# Reading a minibinder's interface with a cupin domain protein

The target is a cupin type-2 domain-containing protein from Gammaproteobacteria.

Target sequence: MIKTRIIETAIDENGNSYIFLDKEQTGWDLPGHTITDLFFSEQCPPDMLATNHEMEDKNFNLKPNQLRFFRSDIFPTKPVYDKLPSDEKPKDFKTLFYHSTTTVDYVMVTRGEIVMIVADKKVTLKAGDVVIQRGAAHAWHNYTNEVATIMGVMIGVELPKQFKRIDTVQPD

Starting binder, 77 residues: MKPPDLSIKGIVKFVKEYAGLNYFMMRLTLVYFYSDDYDIKMKKYDNDKFEVELTHKKTGERLKFRKIGNKIEILEA

Here is the predicted structure of the unmutated complex.
Amino acid sequence: MIKTRIIETAIDENGNSYIFLDKEQTGWDLPGHTITDLFFSEQCPPDMLATNHEMEDKNFNLKPNQLRFFRSDIFPTKPVYDKLPSDEKPKDFKTLFYHSTTTVDYVMVTRGEIVMIVADKKVTLKAGDVVIQRGAAHAWHNYTNEVATIMGVMIGVELPKQFKRIDTVQPD
Amino acid sequence: MKPPDLSIKGIVKFVKEYAGLNYFMMRLTLVYFYSDDYDIKMKKYDNDKFEVELTHKKTGERLKFRKIGNKIEILEA
């Protein structure tokens, strides 16, 4: 089970620093990856004095000005694809997990190696590499035998007219 | 990744926790975790309104539920 220690600092009414919380957050599992919710804000900019940063829903999309800080642990992709029933798996392997979100994302690879698929391009990324997602549909695939980790911030935005919603597991 | 509880009670707990998933993510997730043990039928009204029926392949045990927005209503368990 994926667990992440989260320490959140704050200021009191006199401006003095303190440790607001120190907790262990358990990730939640999806096919082929585990997501850990680290911080949520209903607004951008966040309210420095707000004390509730829990998300109500397990969801990938955000309303404009919502903000999410997350960790995703991505397991080897081939076993996930192979486990799906033949009538439920995408005909084109590259489209597994291919999706867009209503967000701009700021992402770093923090462990292992991951492949990002955008259109017909594959980009191999290692720990320390950064991706800025400005609404492009993409997939994260792990072609290694080890877990890879990405961490990032997603900010909900007003959508331009050319934005395309693409849901995971495209129908035939 | 933690193996899911394969009982009807376990699935009820799971779907209530995952109530925020839209139709496509819920379908993929249920198929991935439960399709070895359950037949899964889904009826889509929209991305956030759908019904699901799971029938255990060996025992015939059933779960029916409906999602409307982020609310899960158990119809049969």

The target's site includes a strand-and-loop stretch from W28 to T34, the loop residues D57 to N59, a helix-and-loop region from V80 to E88, and residues around D167. All structures and binding outcomes here come from computation, not experiment. Each variant edits the baseline, the best binder so far.

## Y18->F and L28->W

Binder Y18, in helix 1, lies against target W28, D29 and L30 and hydrogen-bonds to D29's backbone. Binder L28, in helix 2, contacts target P31, L84, F97 and V169. How do phenylalanine and tryptophan fare in their places?

Result: A large predicted loss, with no reliable bound arrangement. The missing hydroxyl or the added bulk could be responsible.

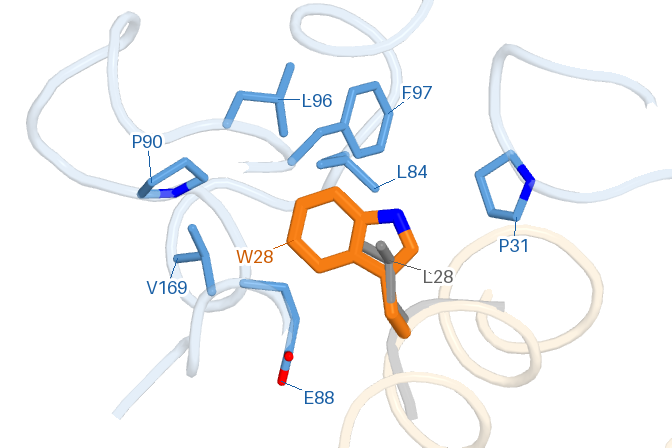
L28->W (old side chain gray, new orange) is shown with target residues in blue, including P31, L84 and F97. Each close-up shows one of several predicted models, with close polar atoms joined by dashes; the discussion ignores those that don't recur across predictions.

## M1->Q and F24->H

Binder M1 rests on target D29, G32 and F75, while F24, in helix 2, touches target D167. What happens when both become more polar?

Result: The variant outperforms in silico and becomes the baseline. Q1 hydrogen-bonds to the target backbone at L30, G32 and H33, and H24 keeps the D167 contact. The amide's bonds are a plausible cause, though neither edit is tested alone.

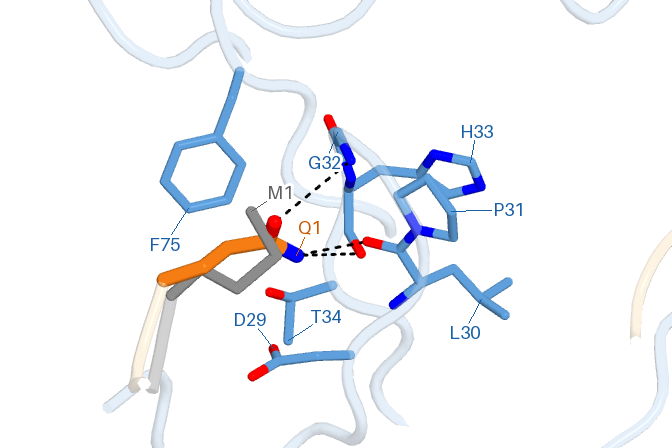
M1->Q is shown with target D29 to T34 and F75.

## V31->Y

Binder V31, in helix 2, sits against target P85 and E88. How does an aromatic ring do here?

Result: Predicted binding weakens sharply. Y31 touches target L84 and P85, while binder Y32 loses target L84 and binder H24 loses target D167. The ring may push the helix out of position.

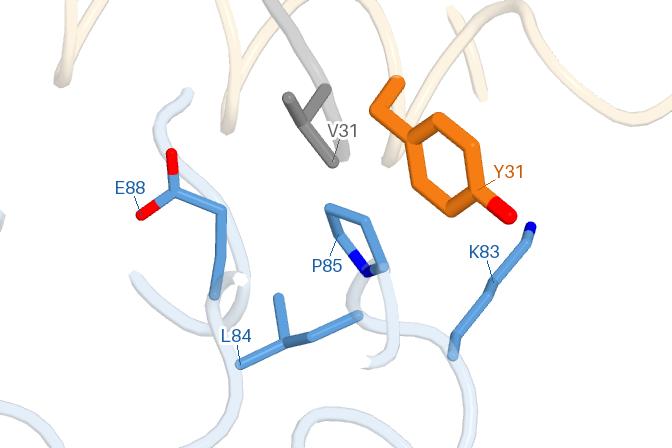
V31->Y is shown with target K83, L84, P85 and E88.

## K2->I and E17->Y

Binder K2 grazes target M1 and D29, and E17, in helix 1, contacts target K58. What follows from replacing both charges?

Result: The pair underperforms badly in silico, although I2 touches target M1 and Y17 reaches target W28 and K58. Removing an acid beside K58 may be costly, but the edits cannot be separated.

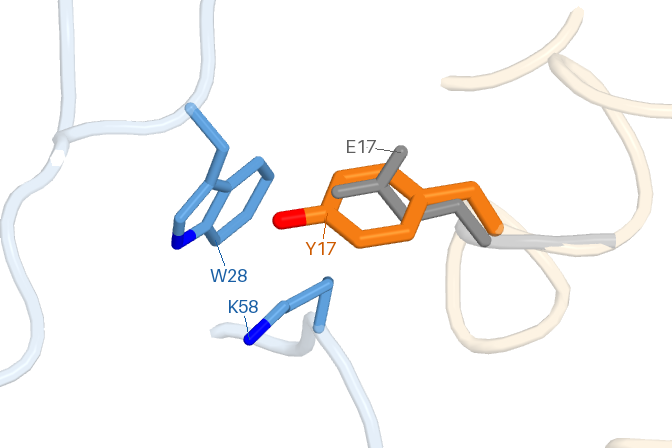
E17->Y is shown with target W28 and K58.

## N47->D

Binder N47, in a loop, hydrogen-bonds to target D167. Does an acid in its place matter?

Result: Predicted binding is about the same, and the baseline stays. D47 brings like charges together, so this contact probably carries little weight.

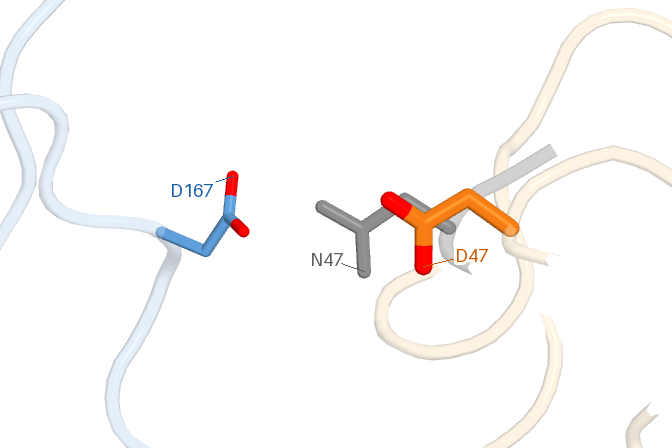
N47->D is shown with target D167.

## R27->E

Binder R27, in helix 2, forms a salt bridge with target E88. What does reversing its charge do?

Result: The edit is predicted to weaken binding. E27 puts a negative charge beside E88, likely replacing attraction with repulsion.

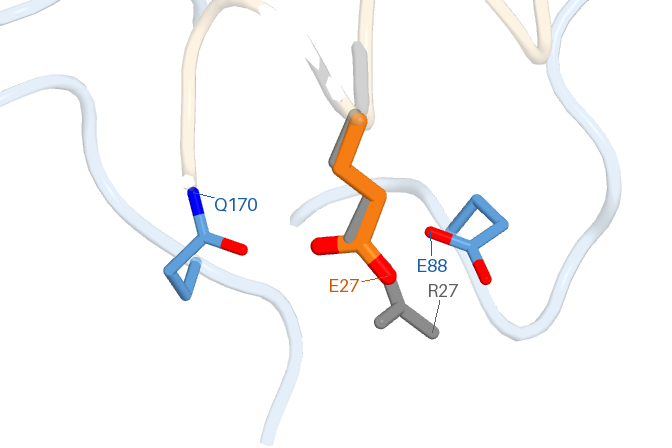
R27->E is shown with target E88 and Q170.

## M25->Q

Binder M25, in helix 2, nestles against target L30, F60 and T168. How does a polar side chain of similar length compare?

Result: There is no clear predicted change, so methionine stays. Q25 retains only F60, which suggests the other contacts are not decisive here.

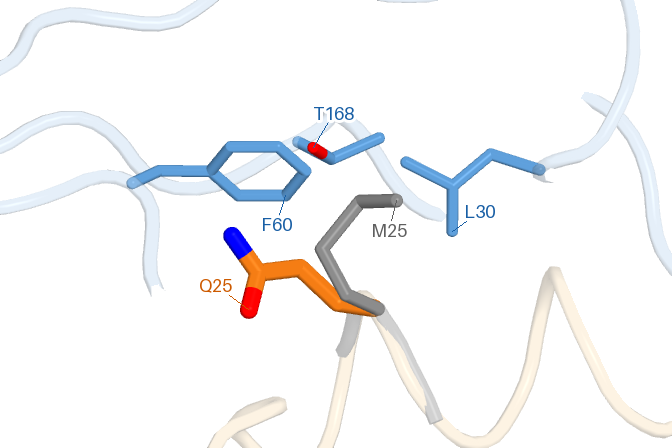
M25->Q is shown with target L30, F60 and T168.

## G20->H

Binder G20, in the loop between helices 1 and 2, skims target D57, K58 and N59. What does adding a side chain do?

Result: The predicted loss is large. H20 contacts K58, but binder M25 leaves target L30 and F60, and other helix 2 contacts shift. The turn may need glycine's small size or backbone freedom.

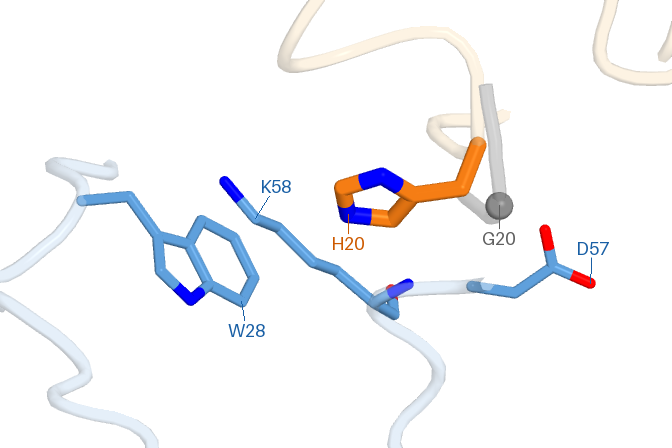
G20->H is shown with target W28, D57 and K58.

## R27->Y

Can neutral tyrosine stand in for binder R27 and its salt bridge to target E88?

Result: This variant underperforms in silico. Y27 lies against E88 without pairing charges, and binder M25 loses target F60. Together with the glutamate variant, this points to the value of a positive charge.

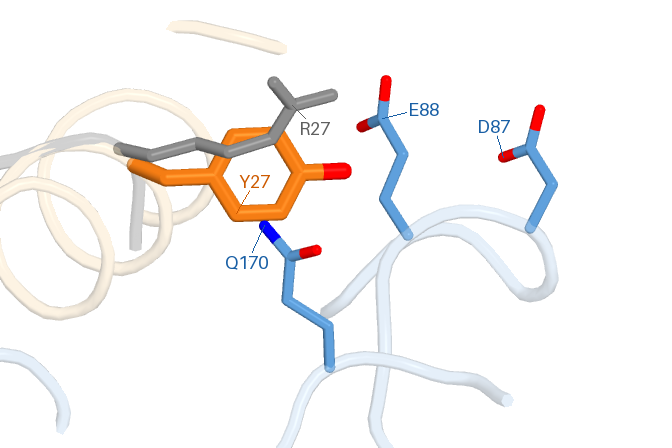
R27->Y is shown with target D87, E88 and Q170.

## K2->R and L21->M

Binder K2 only brushes target M1 and D29, as loop residue L21 does target L30 and K58. How do these conservative swaps fare?

Result: Together they give a predicted loss. R2 hardly reaches D29, M21 settles on target W28 and K58, and binder M25 loses target F60. Either edit could be the cause.

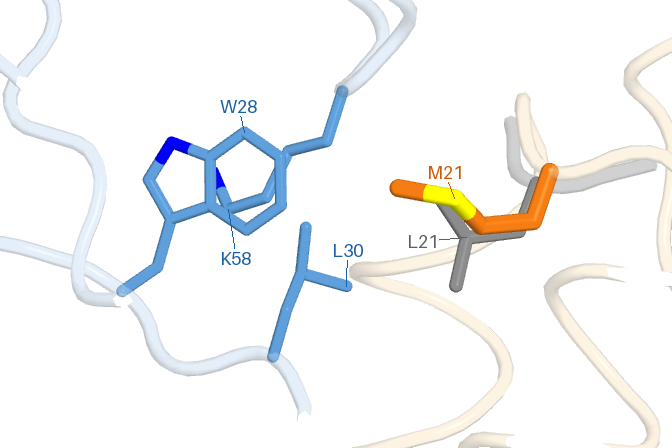
L21->M is shown with target W28, L30 and K58.

## L21->N

Binder L21 makes only glancing contact with target L30 and K58. What if it becomes polar asparagine?

Result: Binding is predicted to weaken. N21 finds no lasting partner, and binder Y18, H24 and M25 lose target D29, D167 and F60, respectively. Leucine may help hold its neighbours in place.

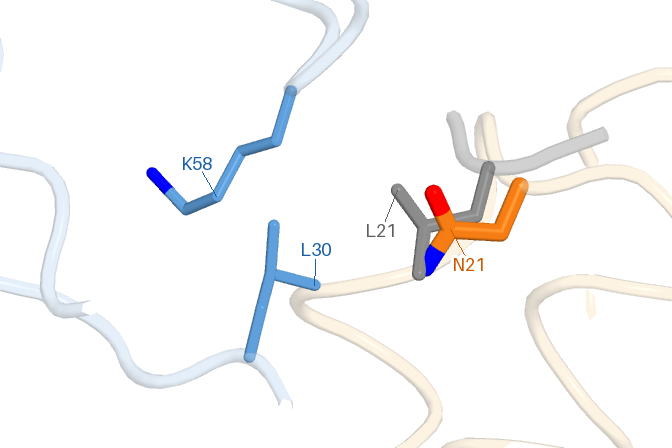
L21->N is shown with target L30 and K58.

## Y18->R

Binder Y18 contacts target W28, D29 and L30 and hydrogen-bonds to D29's backbone. How does arginine compare?

Result: A predicted gain makes this the new baseline. R18 keeps W28 and the backbone bond, while binder L21 now rests on target L30 and binder F33 on target P31. Binder M25 loses target F60. The flexible side chain may let its neighbours settle closer, and its charge may suit the acidic D29, though no salt bridge appears.

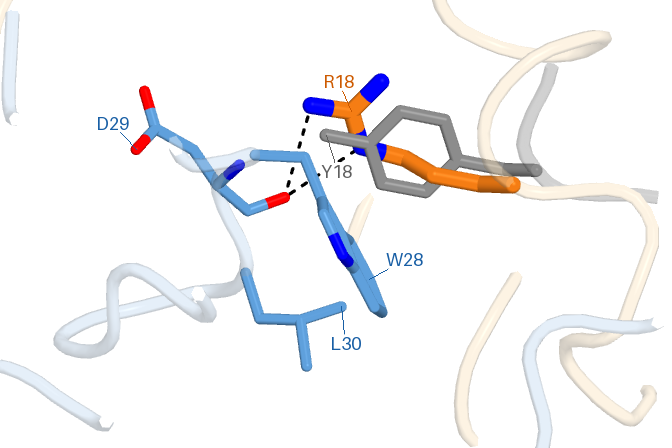
Y18->R is shown with target W28, D29 and L30.

## N22->P

Binder N22, in the loop before helix 2, makes faint contact with target D167. What does a rigid proline do?

Result: The variant holds level in silico and is not kept. P22 leans on D167 and binder N47 hydrogen-bonds to it, but these added contacts bring no evident benefit.

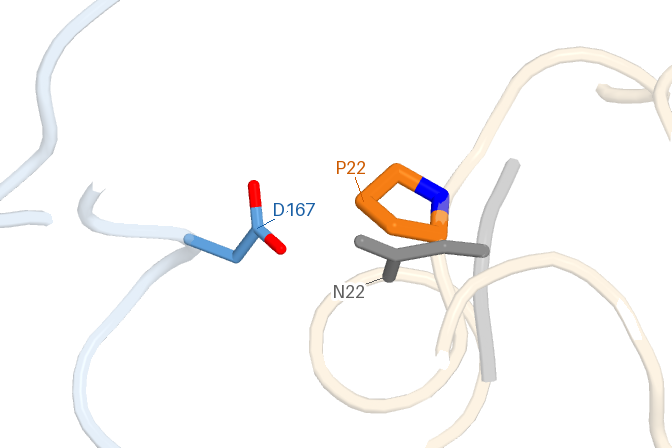
N22->P is shown with target D167.

## R18->Y and L28->W

Binder R18 contacts target W28 and D29's backbone, and binder L28 touches target L84 and F97. What comes of restoring tyrosine while introducing tryptophan?

Result: The variant falls far behind in silico. Y18 recovers its earlier contacts, and binder W28 spreads across target residues including L84, P85, E88, L96 and F97. However, binder V31 loses target E88 and Y32 loses target L84. Undoing the arginine gain probably explains part of the loss, and crowding by tryptophan, present in both variants that edit position 28, may explain the rest.

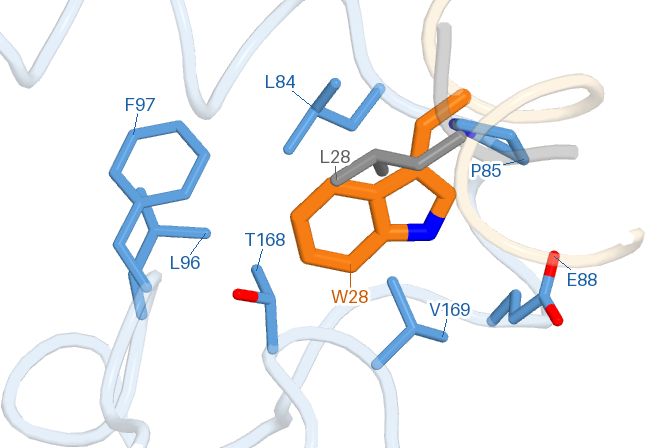
L28->W is shown with target L84, P85, E88, L96, F97 and V169.

## L21->A

Binder L21 now rests on target L30. How does the smaller alanine fare?

Result: The edit brings a predicted loss. A21 has no stable target contact. Like the asparagine variant, it suggests this position benefits from leucine's nonpolar bulk.

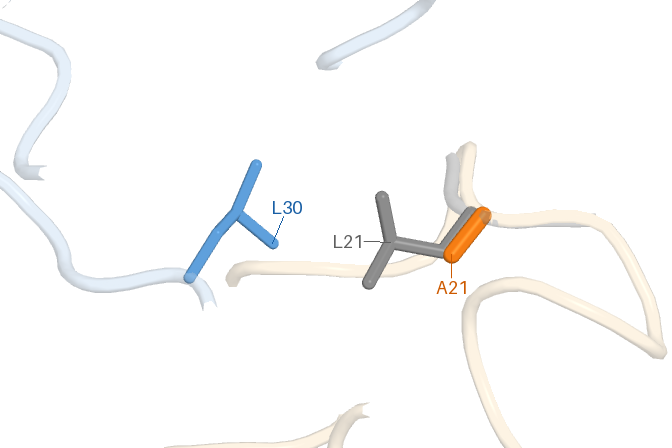
L21->A is shown with target L30.

## Q1->R and L21->M

Binder Q1 hydrogen-bonds to the target backbone at L30, G32 and H33, and binder L21 contacts target L30. What happens with arginine and methionine?

Result: The pair is predicted to weaken binding greatly. R1 gains a salt bridge to target D29 but lacks the backbone bonds, and M21 scarcely reaches L30. Binder M25 also loses target L30, and binder N70 its hydrogen bond to target D57. Both edits may contribute.

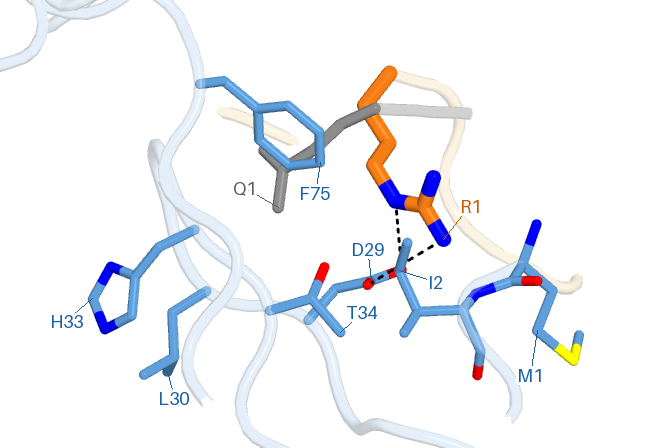
Q1->R is shown with target D29, L30, H33, T34 and F75.

## The resulting design

The best design carries M1->Q, Y18->R and F24->H. It far outperforms the start in silico, and its interface is predicted with confidence.

Final sequence: QKPPDLSIKGIVKFVKERAGLNYHMMRLTLVYFYSDDYDIKMKKYDNDKFEVELTHKKTGERLKFRKIGNKIEILEA

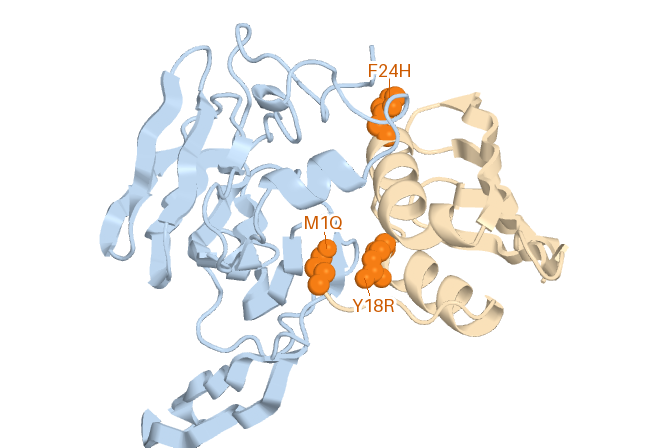
The whole complex shows the target in pale blue, the binder in pale orange and the changed side chains as orange spheres.

## What this target wants from a binder

Along the target's W28 to H33 stretch, the predictions favor side chains that hydrogen-bond to backbone: arginine at binder position 18 and probably glutamine at position 1. In the binder's loop, they favor glycine at 20 and leucine at 21, next to target L30.

On helix 2, they favor a positive charge at 27 facing target E88, and modest nonpolar side chains at 28 and 31 against target L84, F97 and P85. Binder H24 ends up hydrogen-bonded to target Q170, though its own contribution is unknown. Binder T29, Y32 and F33 surround target P31, and binder N70 bonds to target D57, but these positions are untested. Positions 22, 25 and 47 each tolerate the substitution tried.

The predictions argue against a large ring at 31 and probably at 28, histidine at 20, asparagine or alanine at 21, and giving up the charge at 27. A side chain that touches more of the target can still lower predicted affinity, particularly when its neighbours lose their contacts.